Student: The target is a DNA methyltransferase from Bacillales, with this sequence: MDEELRESILGALEQVIDPELGIDIVNLGLVYDLDLDDSGKCTVTMTLTAMGCPLAGVIVDQVQTALRDLPEVKETEVNIVWNPPWSKDRLSRYAKIALGIS

The starting nanobody is: ELQLVESGGGLVQAGGSLTVSCAASGRTFRYIAMGWSRQAPGKERELVAGISNGFSTEYADSVKGRFTISRDNAKNTLYLQMNSLKPEDTAMYYCAAARRGRLLLLELDGYHYWGQGTQVTVSG

This is the structural model for those sequences.
């Protein structure tokens, strides 16, 4: 995957807002990996801020919806992982300021 | 890859209004944050307005209430409506684009693509 396409995928994923924190999943540092294969299948490897979150299905649906507009992406698979565990160190500077964590 | 071309600058009397535009080439426009900066002679470049990919806006205190940033994702065009112009608004105005859509909109280091500028001159 070239870097411009990777940035477009990340930019689209910024539309997916964590409903509890009100910050997008990219700035929260929830996206661990992106892969796009030759058939156009995008695999988004990501986590959630709390294990057992009942909103996982909502987030997965939003990720799939967000990537539907990218012509290079024919199919999206969301892989929710719990290791490594998410921590506040993964927040972008924007997210830290928005959440009051300096 | 992403190219930005400003237009609409000119000479205007104090108290007047002017709209500047920025045409973007490239396919990523709707996913990125955009901004307007300005640089007057002998001064450092400053961001005056920014807009996220979700249409959230921020303005420098010096232009708040007078300037309005907007975007048209169908036309890949960014706008700055400038009202109640003052001589201190005289500057070269530059369109700026980030690589991402959500960031601190008034920080210069978040913007990676820049236009060549359009001159706005406000005479008193």

None of these binders has been made or tested, so all structures and binding effects are predictions.

Numbering each chain sequentially, what happens with threonine in place of the binder's Arg102?

Tutor: The design ranks worse than the start. In CDR3, Arg102 hydrogen-bonds to the backbone of target Glu14 and rests against target Asp24 and Tyr94, while its own backbone bonds to target Asn27. Threonine is probably too short to span that patch, though the variant has no reliable predicted placement.

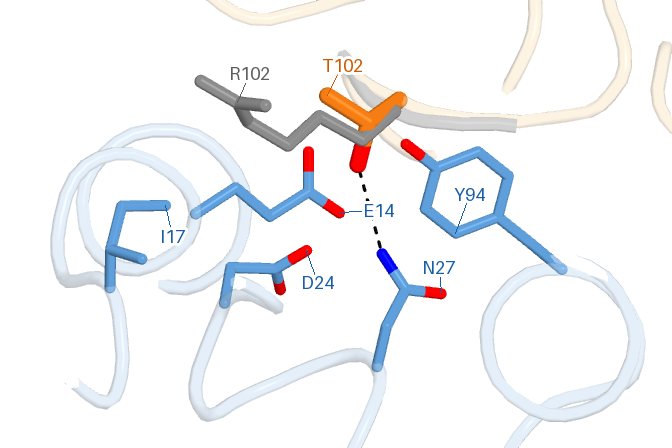
Threonine (orange) in place of Arg102 (gray), with target Glu14, Asp24, Asn27 and Tyr94 in blue. Dashes in these pictures mark polar contacts in a single prediction; a bond that most other predictions lack is treated as absent in the text.

Student: What about leucine in place of Tyr31 and isoleucine in place of Arg100?

Tutor: Predicted binding is much weaker. Tyr31, in CDR1, lies against target Gly11, Ala12 and Leu70, and Arg100, in CDR3, forms salt bridges with target Glu7 and Glu14. A ring and a charge go together, and no dependable complex emerges to show which matters more.

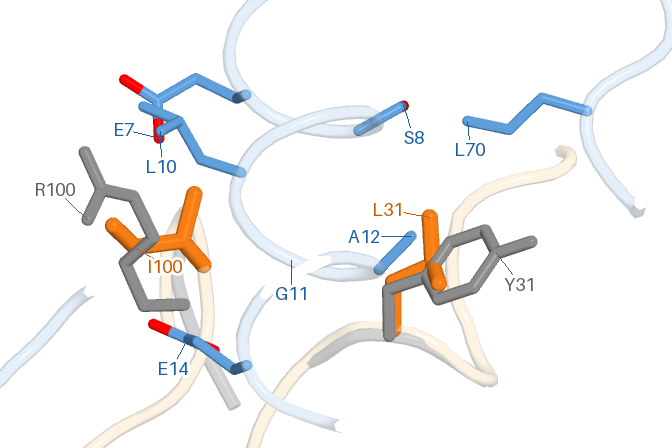
Leucine in place of Tyr31 and isoleucine in place of Arg100, overlaid on the earlier pose near target Glu7, Gly11 and Glu14.

Student: And serine in place of Tyr31, with tyrosine in place of Arg100?

Tutor: The calculation strongly disfavors this pair too, and again the binder's placement is uncertain. Serine presumably covers too little of the target helix, and tyrosine cannot form salt bridges, but either replacement could be responsible.

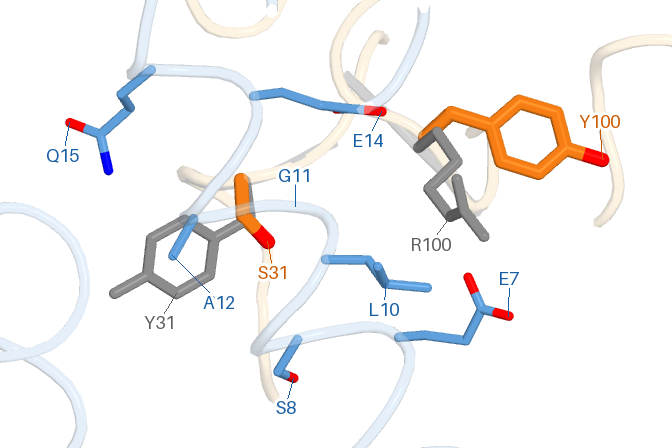
Serine in place of Tyr31 and tyrosine in place of Arg100, overlaid on the earlier pose near target Glu7, Ala12 and Glu14.

Student: How does isoleucine in place of Arg30 fare, alongside tyrosine in place of Arg102?

Tutor: It underperforms the start in silico. Position 30, in CDR1, gives up only a glancing contact with target Asp69. Tyr102 leans on target Glu14 and Tyr94 but lacks the arginine's hydrogen bonds, a loss that may outweigh new packing between binder Arg27 and target Glu4.

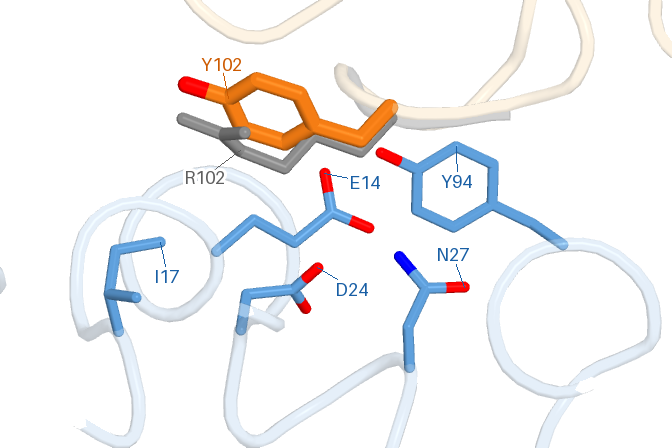
Tyrosine in place of Arg102, with target Glu14, Asp24, Asn27 and Tyr94.

Student: What does glutamate in place of Gly110 do?

Tutor: The modelled interface improves greatly, making this the best design so far. The CDR3 glycine has no lasting target contact, whereas glutamate forms a salt bridge with target Arg93. Binder Asp109 also pairs with that arginine as binder Glu107 lets go, and binder Arg99 settles against target Glu7. The gain plausibly comes from better-placed negative charge around Arg93.

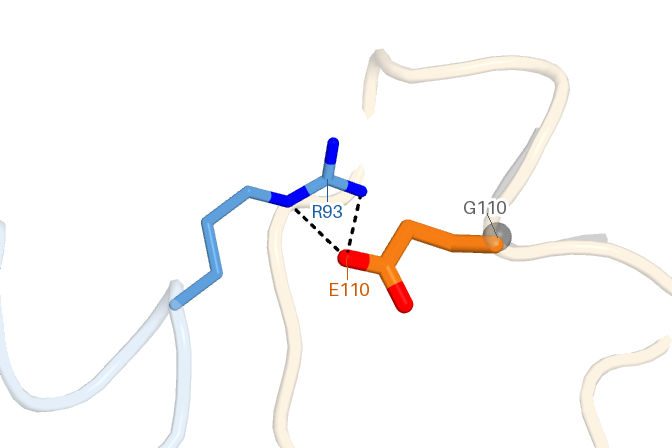
Glutamate in place of Gly110, with target Arg93.

Student: Keeping Glu110, what about tyrosine in place of Arg27 and lysine in place of Arg102?

Tutor: Predicted binding is weaker. In CDR1, position 27 trades a salt bridge with target Glu72 for packing against target Glu4, Leu5 and Ser8. Lys102 keeps the backbone hydrogen bonds but shifts from target Asp24 to Tyr94, and binder Asn53 loses its bond to target Gly11. The cost cannot be assigned to either replacement.

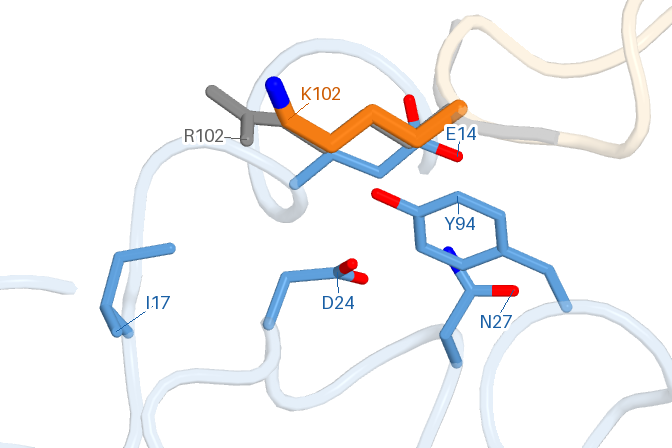
Lysine in place of Arg102, with target Glu14, Asp24, Asn27 and Tyr94.

Student: And proline in place of Thr28, with tyrosine in place of Arg99?

Tutor: That ranks far worse than the best design so far. Thr28, in CDR1, sits against target Glu4, while proline only brushes target Ser8. In CDR3, Arg99's salt bridge with target Glu7 dwindles to a faint contact, and binder Arg27 parts from target Glu72. Losing charge pairs on this acidic surface is a likely cause, though proline may also distort the loop.

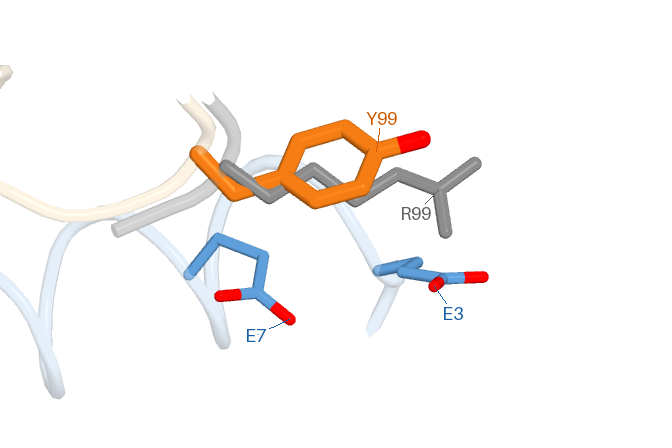
Tyrosine in place of Arg99, with target Glu3 and Glu7.

Student: What comes of histidine in place of Asn53?

Tutor: The modelled interface deteriorates sharply. From CDR2, Asn53 hydrogen-bonds to the backbone of target Gly11 and to target Glu14, and histidine scarcely touches either. Some packing is gained elsewhere, but this lone replacement suggests that the small amide fits the helix in a way the ring cannot.

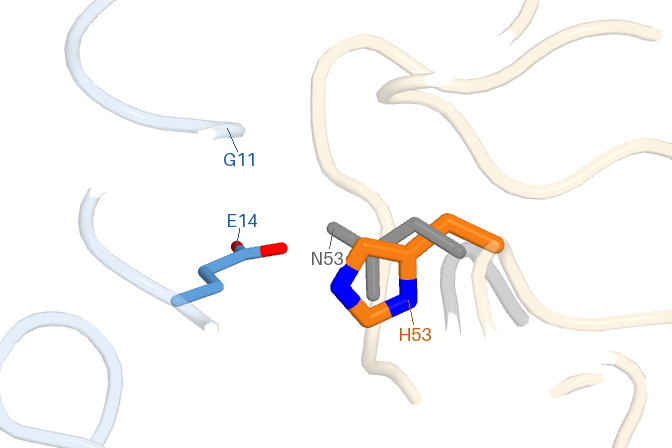
Histidine in place of Asn53, with target Gly11 and Glu14.

Student: How about tyrosine in place of Gly101 and isoleucine in place of Glu107?

Tutor: The design is heavily disfavored by the calculation, with no trustworthy bound arrangement. Both positions are in CDR3, where Gly101's backbone hydrogen-bonds to target Glu14 and Glu107 now only grazes target Arg93. A bulky ring might obstruct that close backbone approach, although its effect is not isolated.

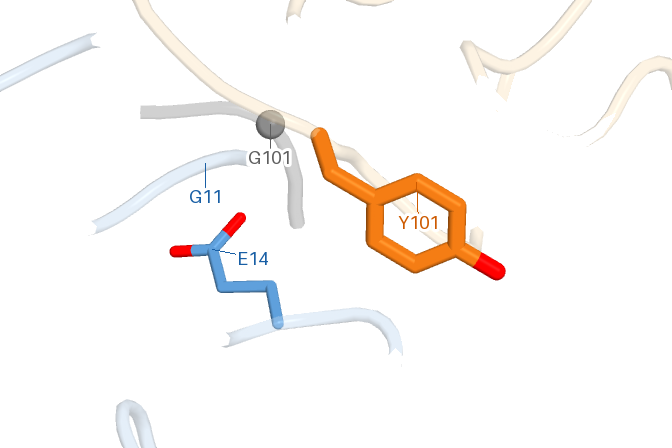
Tyrosine in place of Gly101, with target Gly11 and Glu14.

Student: What about serine in place of Thr28 and lysine in place of Arg99?

Tutor: This outperforms the best design so far in silico, so both replacements are carried forward. Their own contacts don't explain it: Ser28 loses the packing against target Glu4, and Lys99 rests on target Glu7 without the salt bridge. The benefit may be indirect, since binder Arg27 leaves target Glu72 to pair with Glu7, lie against Glu4 and bond to its backbone.

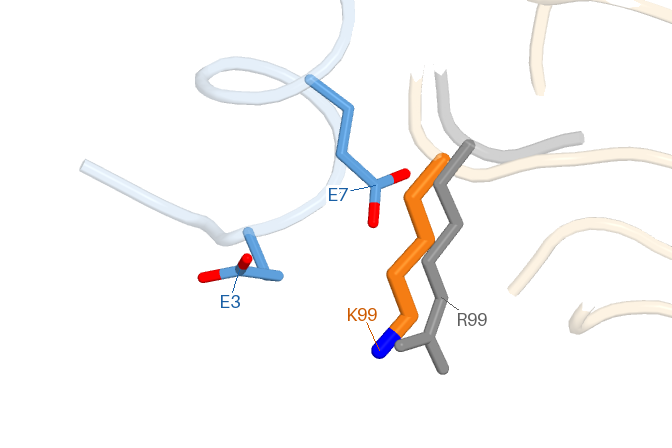
Lysine in place of Arg99, with target Glu3 and Glu7.

Student: And serine in place of Asn53, with phenylalanine in place of Leu103?

Tutor: Binding is predicted to be far weaker. Serine, perhaps too short, loses the asparagine's bonds to target Gly11 and Glu14, while position 103 in CDR3 hardly meets target Tyr94 either way. Binder Arg27 also loses its bonds to target Glu4 and Glu7, and binder Tyr31 slips off target Ser8.

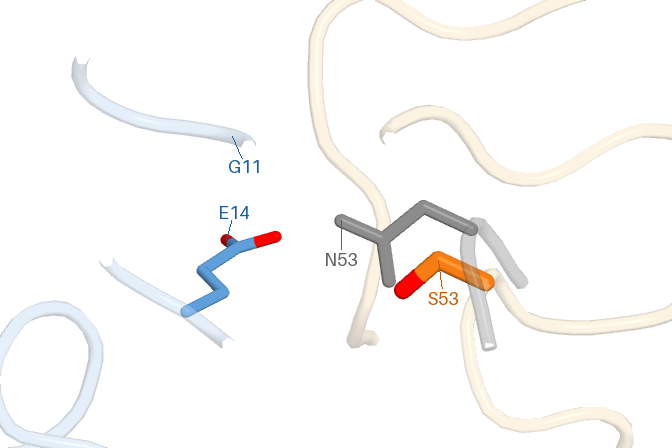
Serine in place of Asn53, with target Gly11 and Glu14.

Student: What happens with aspartate in place of Tyr31 and lysine in place of Glu107?

Tutor: The design ranks much worse. Tyr31 covers target Ser8, Gly11, Ala12 and Leu70, whereas aspartate merely skims target Glu14. Lys107 stays at the fringe of target Arg93, and binder Arg27 and Asn53 both lose bonds. Lost ring packing seems the simplest explanation, but each replacement also brings like charges near each other.

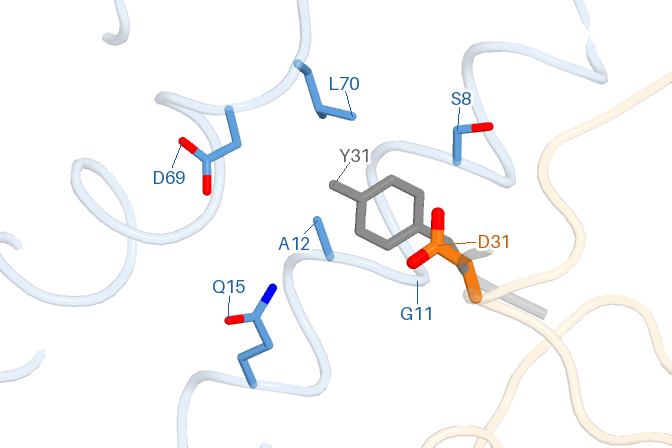
Aspartate in place of Tyr31, with target Ser8, Gly11, Ala12 and Leu70.

Student: How about arginine in place of Gly101 and methionine in place of Leu103?

Tutor: It underperforms badly in silico, and the binder cannot be placed with confidence. Leu103 has little contact with target Tyr94 to lose, so suspicion falls on position 101. Arginine would complement target Glu14 in charge, but the glycine's backbone bond there may leave no room for a side chain.

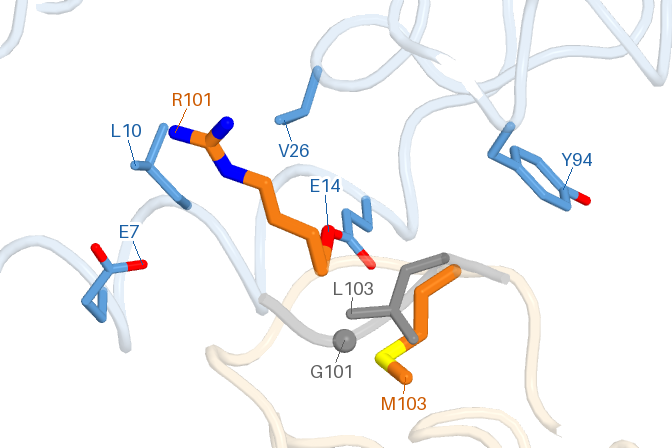
Arginine in place of Gly101 and methionine in place of Leu103, with target Glu7, Glu14 and Tyr94.

Student: And lysine in place of Asn53, with glycine in place of Leu103?

Tutor: The modelled interface deteriorates markedly. Lys53 keeps the bond to target Gly11's backbone and forms a salt bridge with target Glu14, and Gly103 still just grazes target Tyr94, so the local contacts don't explain it. Elsewhere, binder Arg102 loses its backbone bond to Glu14, and binder Arg27 swaps its bonds with target Glu4 and Glu7 for salt bridges with target Asp2 and Glu72. The longer lysine or a more flexible CDR3 could be unsettling the fit.

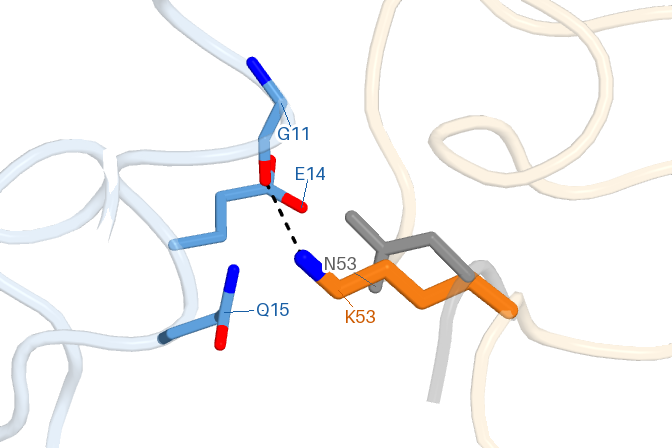
Lysine in place of Asn53, with target Gly11, Glu14 and Gln15.

Student: What about lysine in place of Ile32 and glutamine in place of Arg100?

Tutor: Predicted binding is stronger, and this becomes the best design so far. Ile32, in CDR1, has no stable target contact, but lysine forms a salt bridge with target Glu7. By now Arg100 only brushes target Glu14 and Val26, and glutamine is similarly peripheral. Binder Arg27 returns from Glu7 to target Glu72, and its backbone and that of binder Ser28 bond to target Glu4. Lys32's charge pair is a plausible contributor, though the replacements come together.

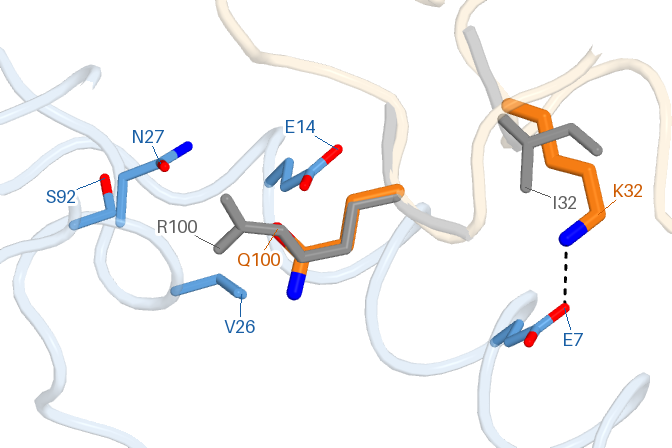
Lysine in place of Ile32 and glutamine in place of Arg100, with target Glu7, Glu14, Val26 and Asn27.

Student: With those kept, what does serine in place of Arg27 do?

Tutor: It ranks about the same, so arginine stays. The salt bridge with target Glu72 disappears, and the backbone bond to target Glu4 fades to a light touch. Those contacts apparently add little, perhaps because water competes for them.

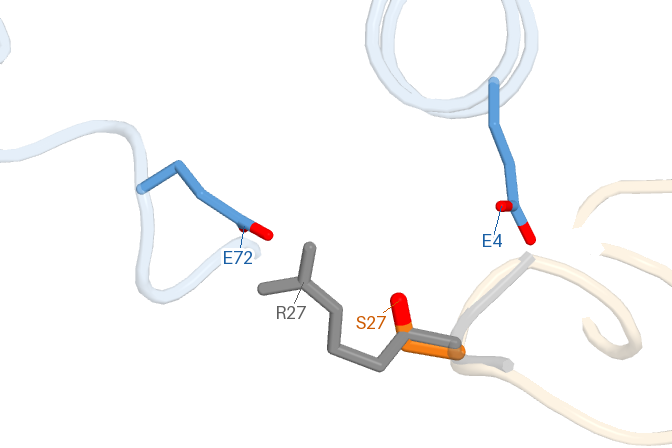
Serine in place of Arg27, with target Glu4 and Glu72.

Student: Which design is best overall?

Tutor: The one with serine in place of Thr28, lysine in place of Ile32, lysine in place of Arg99, glutamine in place of Arg100 and glutamate in place of Gly110. It ranks far better than the start, and its interface is predicted with confidence. Its sequence is: ELQLVESGGGLVQAGGSLTVSCAASGRSFRYKAMGWSRQAPGKERELVAGISNGFSTEYADSVKGRFTISRDNAKNTLYLQMNSLKPEDTAMYYCAAAKQGRLLLLELDEYHYWGQGTQVTVSG

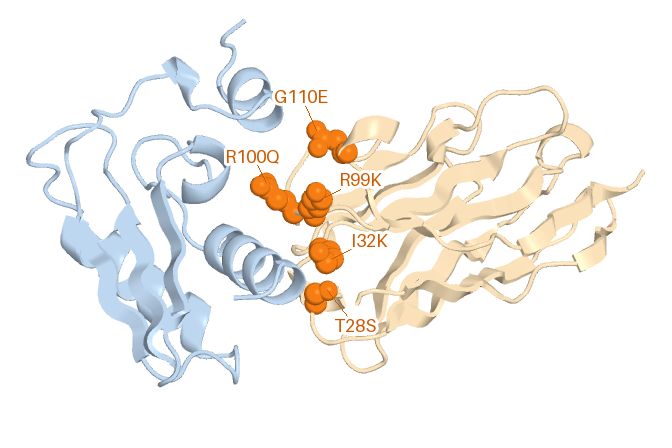
The whole final complex, with the target pale blue, the binder pale orange and the side chains that differ from the start as orange spheres.

Student: So what does this target want from a binder?

Tutor: The predictions favor a close fit along the target helix from Glu4 to Glu14. On the binder, that means tyrosine at 31 to cover the target's small Ser8, Gly11 and Ala12, asparagine at 53 to bond with target Gly11 and Glu14, and glycine at 101 and arginine at 102 to bring the CDR3 backbone against Glu14. Every design that alters one of these ranks worse, although most carry a second replacement.

Around that core, they favor complementary charge. The binder's Lys32 and Lys99 join its Tyr113 at target Glu7. An acidic side chain at 110, which pairs with target Arg93 when introduced, gives the clearest predicted gain, and hydrophobic binder Leu104 lies against target Arg93, Tyr94 and Ile97. Arginine appears dispensable at binder positions 27 and 100 in the later designs.

The predictions argue against removing the ring at 31, resizing 53, adding bulk at 101 or replacing the arginine at 102. A new salt bridge is no assurance of a better ranking, particularly if the hydrogen bonds around target Glu14 are disturbed.